# Reading an Interface One Substitution at a Time: A Nanobody Against a DUF3592 Domain Protein

## The target, the starting design and how it sat

The target was a DUF3592 domain-containing protein from Enterobacteriaceae; the sequence used may be a single domain of it. The binder was a nanobody of 113 residues. Structures and outcomes alike were computed: no effect described here has been tested at the bench, and each is a model's prediction.

Target sequence: MALISWIMLKLSWLIPLAGLSFAGYVAFLTHKSNKRDANIKENGVDVEATIMEVVPDKYQRVNNKIVSVVTVKYICSGQTITSKRGIRVYVTDKDKIQMGELLRIRVNPDRPADFYYLDHENC

Starting design: QVQLQESGGGLVQPGGSLRLSCAASGTDFSLLNMGWYRQAPGKERELVASINDRGTTAYAESVEGRFTISRDNVKNTLYLQMNSLKPEDTAMYYCRDYDYDSWGQGTQVTVSS

Predicted structure:
């Protein structure tokens, strides 16, 4: 009787502990992403990038917004760089996110994979 | 302090492939932003590819479509898969950590018939 109650008490704590661990992990990832974007905003250089490819996320469509992965090409530090990042746009702005169109981005010249869309939501 | 060790360089014929590895130690690798650079004799060091801690990649146009940067956060290793190699790719290849500004010693890649 007492052993069974003690086991049930221990088991009742496992679910909350797993939930707290997952929540802590999610919070850590969010903080890291926010810190990176803040660093780019403060220390980056603004450039115009050419859209080379747009791949829509067929499983992510919420209200009036579409998520896509956009491949951009830009010049940084005398080199032509190709990179890609998720973008979230209103469906009404879909025509502005097409191959050959220009995007304003901010890049960290010291970390070439770090860039931020200036006029659109970043993913 | 981050320590970086490159490997996988060598001599290869044009059109061949090599895979470079960079083992990192001294910190949590999953948090590092990293890249590959190369320097040919008599030229300035140039970016080849970079990858951030979220897996976002950037490539120099000269290698786009031929080279692939990747990371394995379990093995604490950065990779550069080099396909369709050309004589122009001959250089010393360096692994770089952007967060501590650390560099490896380099691995030589030579593409010659």
């Amino acid at each position: 009787m007492a052993l069974i109650s003690w086991i049930m008490l221990k088991l009742s704590w496992l679910i909350p502990l797993a939930g707290l661990s997952f929540a802590g992990y999610v919070a850590f990832l969010t903080h890291k992403s926010n810190k990176r974007d803040a660093n780019i905003k403060e220390n980056g250089v603004d450039v115009e990038a050419t859209i080379m490819e747009v791949v829509p996320d067929k499983y992510q469509r919420v209200n009036n917004k579409i998520v896509s992965v956009v491949t951009v090409k830009y010049i940084c530090s005398g080199q032509t760089i190709t990179s890609k990042r998720g973008i979230r746009v209103y469906v009404t702005d879909k025509d502005k996110i097409q191959m050959g169109e220009l995007l304003r981005i901010r890049v960290n010249p010291d970390r070439p994979a770090d860039f931020y869309y200036l006029d659109h939501e970043n993913c | 302090q981050v320590q970086l060790q490159e490997s996988g360089g060598g001599l290869v014929q044009p059109g061949g492939s090599l895979r470079l590895s960079c083992a990192a130690s001294g910190t949590d690798f999953s948090l590092l932003n990293m890249g590959w650079y190369r320097q040919a004799p008599g030229k300035e060091r140039e970016l080849v590819a970079s990858i951030n801690d979220r897996g976002t990649t950037a490539y120099a146009e000269s290698v786009e479509g031929r080279f692939t940067i990747s990371r394995d956060n379990v093995k604490n290793t950065l990779y550069l898969q080099m396909n369709s190699l050309k004589p122009e790719d001959t250089a010393m290849y360096y692994c770089r950590d952007y967060d501590y500004d650390s560099w490896g010693q380099g691995t030589q890649v030579t593409v010659s018939s």

Residues are numbered sequentially along each chain, not by an antibody scheme.

The modelled site on the target combined three surfaces. A helical patch offered Phe28, Lys32 and Arg36, greasy at one end and positively charged at the other. A strand edge ran from Gln79 to Arg85. A loop supplied Asp110, Arg111, Pro112, Ala113 and Asp114.

The binder met the helix with Leu31 of CDR1, which lay against Phe28 and Lys32, and with Asp53 of CDR2, which formed a salt bridge with Lys32. Along the strand, Tyr59 and Glu61 paired backbone to backbone with target Thr82 and Thr80, and Glu61 also formed a salt bridge with Lys73. At the loop, Ser50, Asn52 and Ala58 of CDR2 met Pro112, Ala113 and Asp114, while Tyr98 and Asp99 of CDR3 engaged Arg111.

In each trial, substitutions were made in the best design so far, called the parent sequence, and the result was compared with that parent.

## Trial 1: Ala58Tyr + Tyr59Leu

Both positions lie in CDR2. Ala58 rested its small side chain against target Pro112 and Ala113, and Tyr59 held Thr82 through a backbone pairing.

For the target, Ala58Tyr + Tyr59Leu was predicted to be strongly unfavorable. The parent sequence stayed as it was. The model did not settle on a trustworthy placement for the variant, so no new contacts can be read. One plausible reason is size: a tyrosine at 58 is far bulkier than the alanine that had fitted against the loop. The trial cannot divide the blame between the two changes.

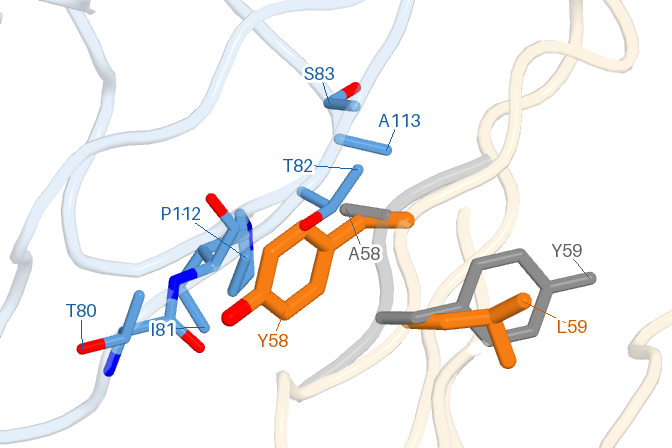
Close-up of Ala58Tyr + Tyr59Leu, with the variant laid onto the earlier design's pose: old side chains gray, new ones orange, and target residues, including Thr82, Pro112 and Ala113, blue. Each close-up shows one of several predicted models, with close polar atoms joined by dashes; the text goes by what most predictions agree on, which may be fewer bonds.

## Trial 2: Ser50Tyr + Thr56Leu

Ser50, in CDR2, used its side chain to hydrogen-bond the backbone of target Ala113. Thr56, in the same loop, made only light contact with Ser83, Lys84 and Ala113.

When Ser50Tyr + Thr56Leu was put into the binder, predicted affinity for the target fell sharply. The parent sequence was kept. Again the modelled placement was too uncertain to interpret. Both new side chains were larger than the old, so crowding near Ala113 is a reasonable suspicion, though neither substitution was tested alone.

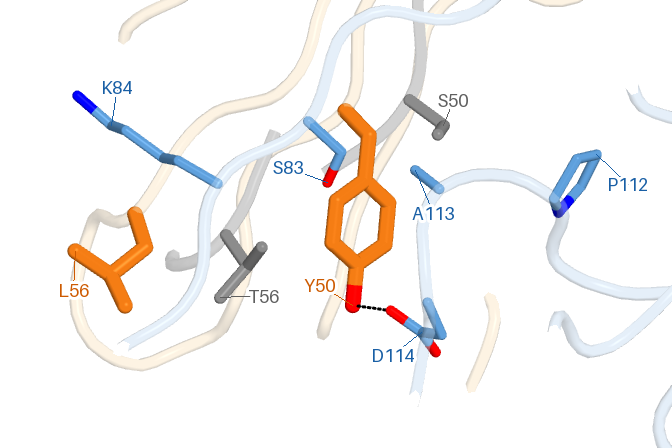
Close-up of Ser50Tyr + Thr56Leu, with target residues Ser83, Lys84, Pro112, Ala113 and Asp114.

## Trial 3: Asn33Tyr

Asn33 sits in CDR1, facing the target's loop. It did little there, only grazing Arg111.

Outcome of Asn33Tyr: a large predicted stabilization of the complex with the target. The substitution was carried forward into a new parent sequence. Tyr33 lay against Arg111, Ala113 and Asp114, and its side chain hydrogen-bonded the backbone of Ala113. That bond replaced the one Ser50 had made, and Tyr98 gave up its contacts with Asp110 and Pro112. The likely reason for the gain is that tyrosine combines a broad aromatic face with a polar hydroxyl, giving this mixed surface much more to meet than asparagine could.

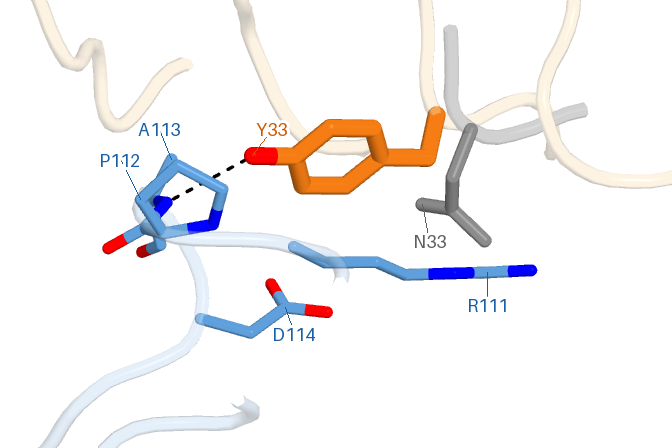
Close-up of Asn33Tyr, with target residues Arg111, Pro112, Ala113 and Asp114.

## Trial 4: Asn52His + Tyr59Glu

In the new parent, Asn52 of CDR2 hydrogen-bonded both the backbone of Ala113 and Asp114, and also lay against Ala113. Tyr59 still paired with Thr82 through its backbone.

Swapping in Asn52His + Tyr59Glu was predicted to leave the binder a much weaker binder of the target. Neither change was carried forward. His52 turned to a hydrogen bond with Arg36, and Glu59 kept the backbone pairing. Tyr33 lost its contacts with Arg111 and Ala113, which may account for part of the drop. With two substitutions made together, the fault cannot be assigned.

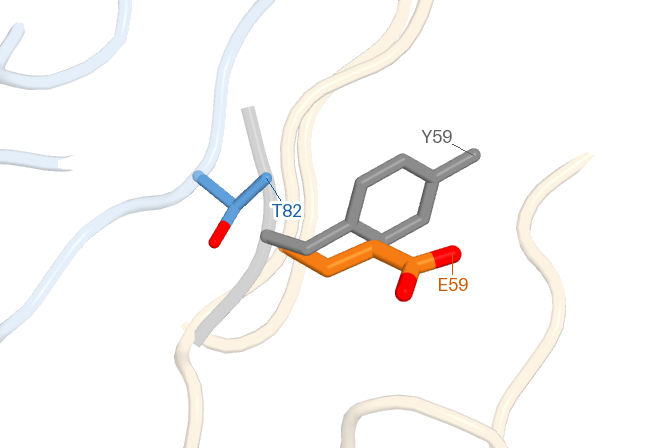
Close-up of Tyr59Glu, with target residue Thr82.

## Trial 5: Asn52His + Tyr98Glu

Asn52 began with the same contacts to Ala113 and Asp114. Its partner this time was Tyr98, in CDR3, which lay against Arg111.

What Asn52His + Tyr98Glu produced, where the target was concerned, was tighter predicted binding, a plain gain. Both substitutions entered the parent sequence. His52 hydrogen-bonded Arg36, and Glu98 made a backbone hydrogen bond to Arg111. Tyr33 moved from Arg111 and Ala113 toward Arg36, while framework residues Glu46 and Leu47 gained contacts with Gln79 and Ile81. An acid beside Arg111 is sensible by charge, but the gain belongs to the pair. It also shows that Asn52His was not harmful in every setting.

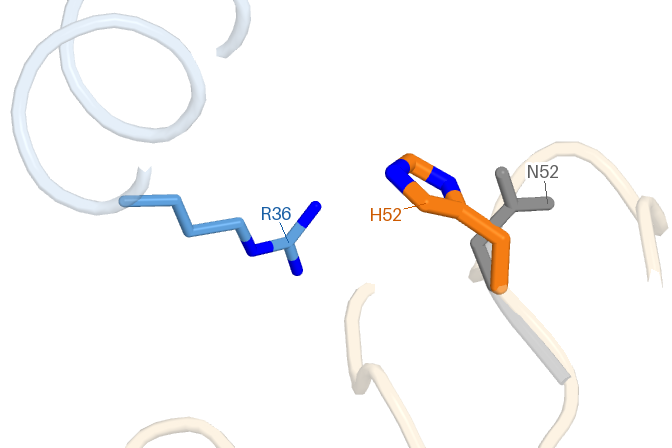
Close-up of Asn52His, with the old binder laid onto the new pose and target residue Arg36 shown.

## Trial 6: Asp53Glu + Asp99Gln

Two acids faced the positive end of the helix. Asp53 in CDR2 formed salt bridges with Lys32 and Arg36, and Asp99 in CDR3 formed one with Arg36.

For the target, Asp53Glu + Asp99Gln was predicted to be unfavorable, by a plain margin. The parent sequence did not change. Glu53 kept both salt bridges. Gln99 touched Lys32 and hydrogen-bonded Arg36, but, being neutral, it could not form a salt bridge. That lost charge is the likelier cause, although this trial alone does not prove it.

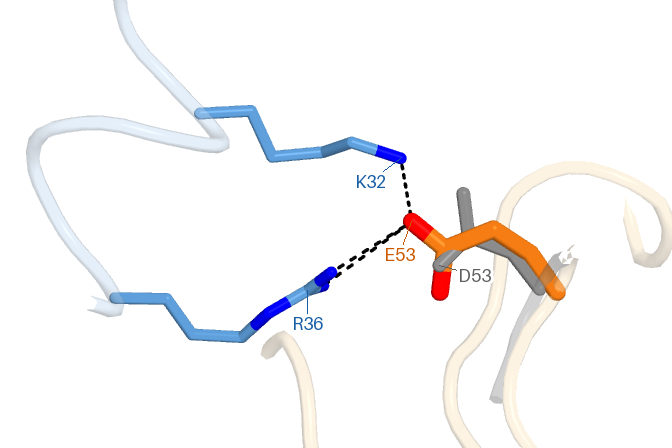
Close-up of Asp53Glu, with target residues Lys32 and Arg36.

## Trial 7: Tyr59Ser

Tyr59 was now changed on its own. Its listed contact was still the backbone pairing with Thr82.

When Tyr59Ser was put into the binder, predicted affinity for the target held about level. The parent sequence kept its tyrosine. Ser59 made the same backbone pairing, although nearby Glu64 lost its contact with Thr82. The side chain seems to have mattered little here, probably because the backbone did the work.

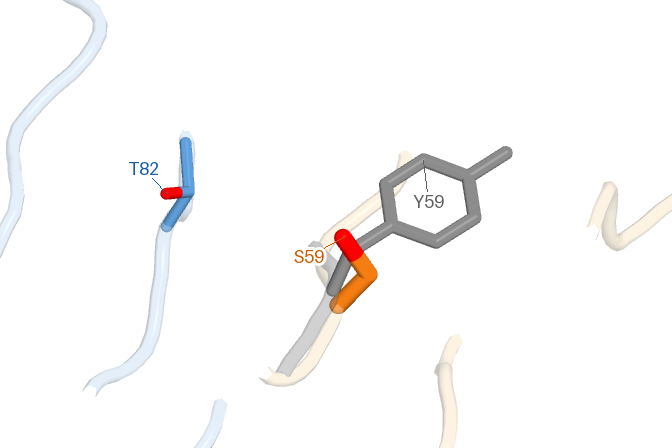
Close-up of Tyr59Ser, with target residue Thr82.

## Trial 8: Asp101Gly

Asp101, in CDR3, sat near target Asp110, an unhelpful meeting of like charges.

Outcome of Asp101Gly: the complex with the target was predicted to be about as stable as before. The substitution was not adopted. Gly101 had no lasting contact of its own, while Tyr33 gained a hydrogen bond to the backbone of Asp114 and lost its packing against Arg36. Removing a mild repulsion may simply have been worth little.

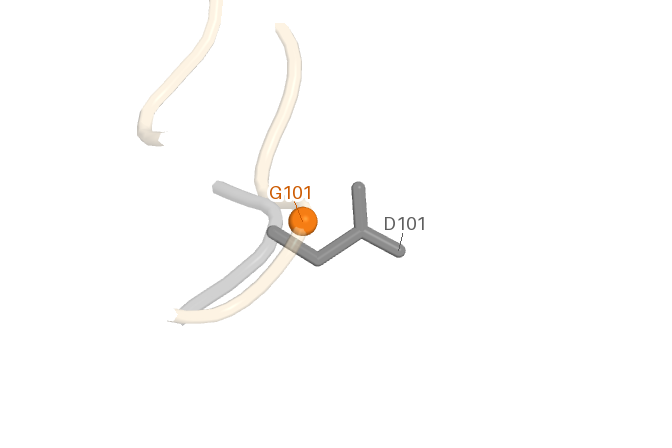
Close-up of Asp101Gly, with no target residue close enough to be drawn.

## Trial 9: Tyr33Asn + Thr57Ile

This trial returned position 33 to its original asparagine and changed Thr57 in CDR2. Tyr33 had been lying against Arg36 and Asp114; Thr57 lightly touched Thr82, Ser83 and Lys84.

Swapping in Tyr33Asn + Thr57Ile was predicted to leave the binder a far weaker binder of the target. The parent sequence stood. Asn33 merely brushed Lys32, and Ile57 kept the same light contacts as threonine. Loss of the aromatic ring is a likely contributor, in keeping with Trial 3, but the pair was not separated here.

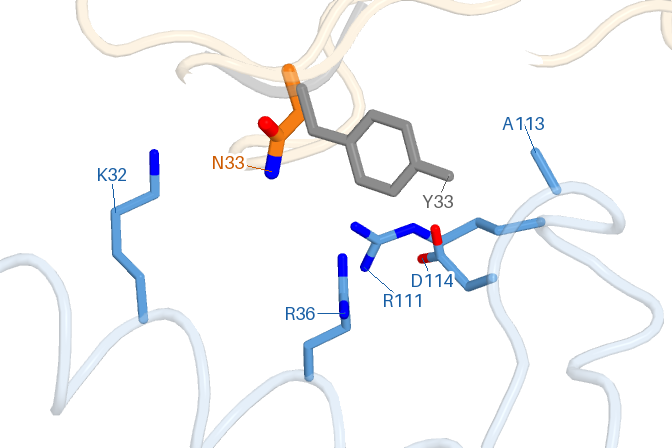
Close-up of Tyr33Asn, with target residues Lys32, Arg36, Arg111, Ala113 and Asp114.

## Trial 10: Tyr59Lys

Position 59 was changed again, this time to a long, positively charged side chain. The tyrosine's contact was the familiar backbone pairing with Thr82.

What Tyr59Lys produced, where the target was concerned, was predicted binding that was essentially unaltered. The tyrosine was retained. Lys59 preserved the pairing, while Glu64 lost its hydrogen bond and packing to Thr82. As with serine, the shared backbone contact probably explains the tolerance.

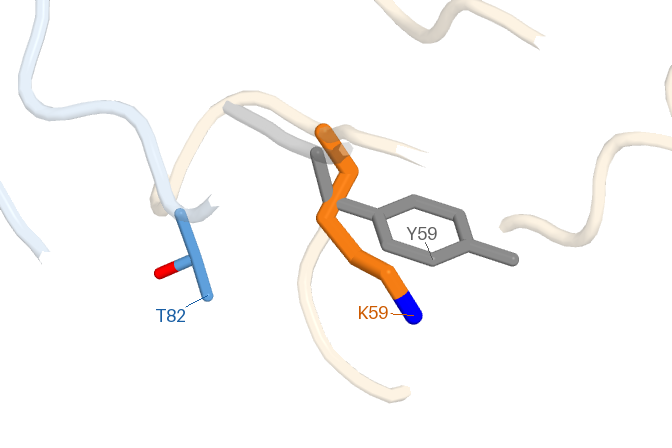
Close-up of Tyr59Lys, with target residue Thr82.

## Trial 11: Leu31Ile + Arg54Tyr

Leu31 in CDR1 covered Phe28 and made a backbone hydrogen bond to Lys32. Arg54 in CDR2 only skimmed Cys123.

For the target, Leu31Ile + Arg54Tyr was predicted to have almost no net effect. Neither substitution was carried forward. Ile31 still covered Phe28 and made backbone hydrogen bonds to Lys32 and Arg36; Tyr54 had only a faint contact with Arg36. Leucine and isoleucine are similarly greasy, which fits the small change, though the pair could also hide opposing effects.

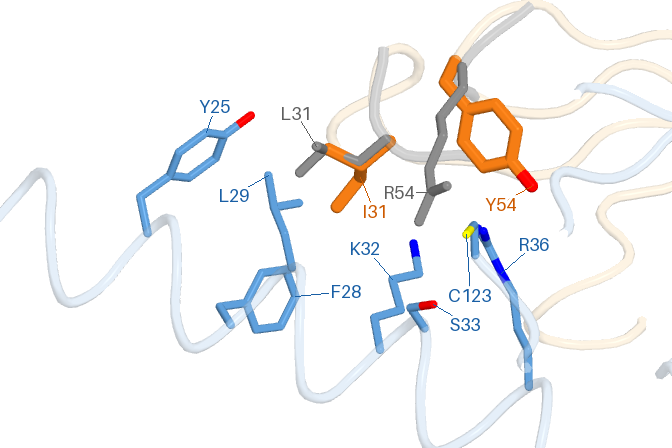
Close-up of Leu31Ile + Arg54Tyr, with target residues including Phe28, Lys32, Arg36 and Cys123.

## Trial 12: Tyr59His

Here histidine replaced Tyr59, whose backbone was still paired with Thr82.

When Tyr59His was put into the binder, predicted affinity for the target stayed about the same. The parent sequence was unchanged. His59 kept the pairing and added side-chain contact with Thr82, while Glu64 lost its own contacts there. The exchange of one contact for another may explain the level result.

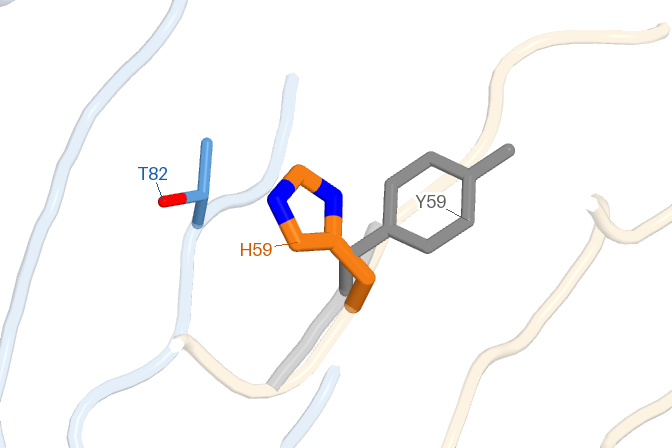
Close-up of Tyr59His, with target residue Thr82.

## Trial 13: Asp53Glu

This trial isolated one half of Trial 6. Asp53 formed salt bridges with Lys32 and Arg36.

Outcome of Asp53Glu: the complex with the target was predicted to be left about unchanged. Aspartate stayed in the parent sequence. Glu53 held Arg36, and Asp99 took up a salt bridge with Lys32. Keeping the negative charge probably preserved the interaction. Since both trials began from the same parent, the loss in Trial 6 depended on Asp99Gln, alone or in combination.

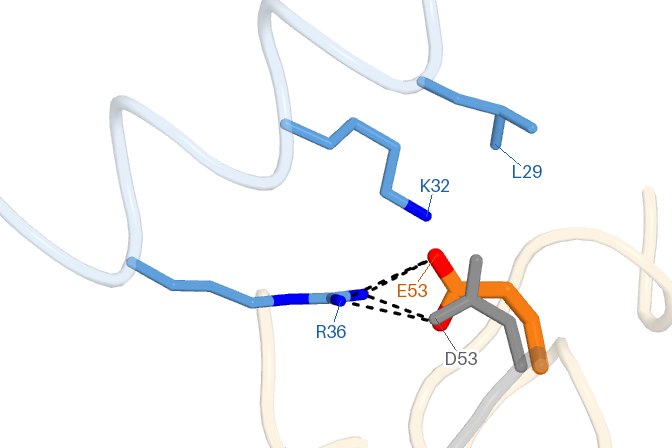
Close-up of Asp53Glu, with target residues Leu29, Lys32 and Arg36.

## Trial 14: Met34Ala

Met34 lies in CDR1 beside Tyr33, but had no steady contact with the target.

Swapping in Met34Ala was predicted to leave the binder a stronger binder of the target, by a plain margin. It was carried forward. Ala34 did not touch the target either. Around it, Phe29 came to rest on Phe28, and His52 packed on Arg36 and hydrogen-bonded Asp114, while Leu31 lost its contacts with Phe28 and Lys32. The smaller side chain may have let the loop resettle, but the contacts do not establish the cause.

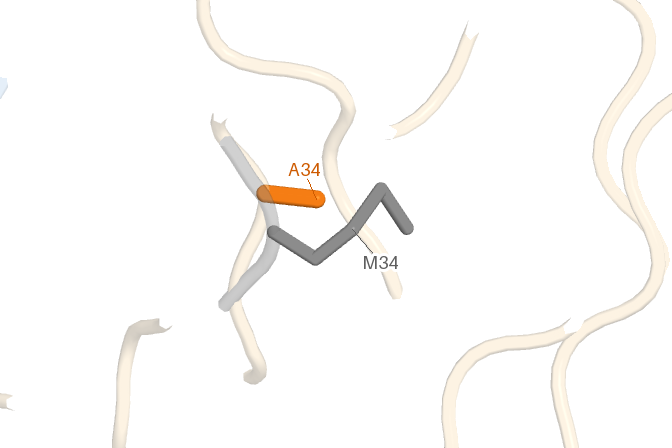
Close-up of Met34Ala, with no target residue close enough to be drawn.

## Trial 15: Thr57Ile

Thr57 was changed alone this time. It grazed Thr82, Ser83 and Lys84.

What Thr57Ile produced, where the target was concerned, was weaker predicted binding, a plain loss. Threonine was kept. Ile57 made the same light contacts, so they do not explain the result. Isoleucine lacks threonine's hydroxyl, and that lost polarity may have counted beside Ser83 and Lys84.

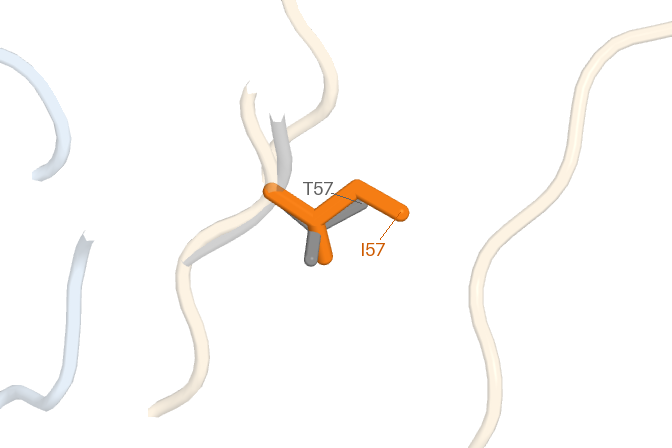
Close-up of Thr57Ile, with no target residue close enough to be drawn.

## Trial 16: Asp99Trp

Asp99 in CDR3 lay against Lys32 and formed salt bridges with both Lys32 and Arg36.

For the target, Asp99Trp was predicted to be strongly unfavorable. The parent sequence kept its aspartate. Trp99 covered Phe28 and Lys32 and made a backbone hydrogen bond to Lys32, but both salt bridges were gone, and His52 lost its contacts with Arg36 and Asp114. The extra aromatic surface apparently did not repay the lost negative charge.

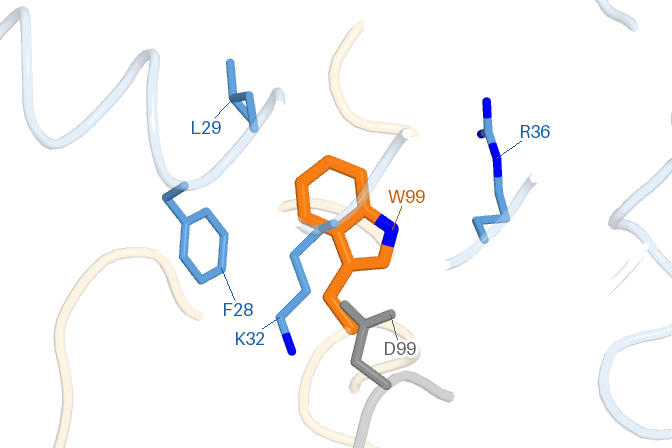
Close-up of Asp99Trp, with target residues Phe28, Leu29, Lys32 and Arg36.

## The best design

The best design was the parent sequence left by Trial 14. It carried Asn33Tyr, Met34Ala, Asn52His and Tyr98Glu, and its predicted binding was far stronger than that of the start.

Final design: QVQLQESGGGLVQPGGSLRLSCAASGTDFSLLYAGWYRQAPGKERELVASIHDRGTTAYAESVEGRFTISRDNVKNTLYLQMNSLKPEDTAMYYCRDEDYDSWGQGTQVTVSS

In its confidently modelled interface, Phe29 and Leu32 covered Phe28. Asp53 and Asp99 held the helix's positive charges, and Glu98 formed a salt bridge with Arg111. Tyr33 and His52 both met Arg36 and Asp114. Arg96 and Arg54 formed salt bridges with Asp110 and Asp114.

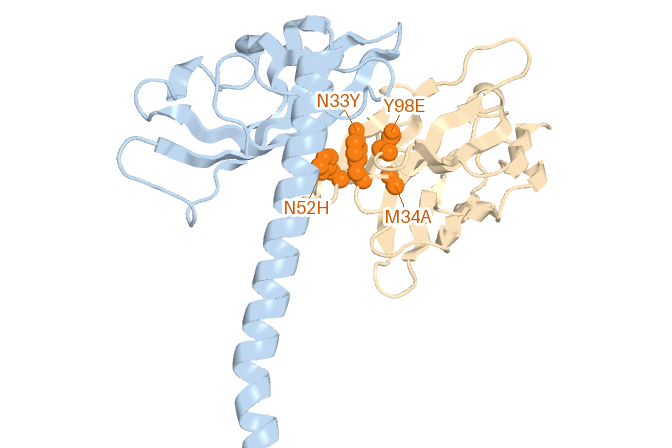
The whole final complex, with the target pale blue, the binder pale orange, and side chains that differ from the start shown as orange spheres.

## What this target wants from a binder

The predictions favored an aromatic, partly polar side chain at position 33: tyrosine brought a large gain, and its removal featured in a large loss. They favored acids facing Lys32 and Arg36. At 53, aspartate and glutamate served equally; at 99, aspartate outdid tryptophan, and glutamine appeared only in a losing pair. Glutamate at 98 suits Arg111 by charge, but its gain was shared with histidine at 52, which also appeared in a losing pair.

Along the strand, position 59 chiefly needed its backbone pairing with Thr82. Serine, lysine and histidine were tolerated, while leucine and glutamate appeared only in losing pairs. Threonine was preferred to isoleucine at 57. Alanine at 34 helped without touching the target, a reminder that supporting residues count.

The predictions advise against giving up the negative charge at 99, and urge caution with bulky replacements at 50, 56 and 58, where the evidence comes only from paired changes.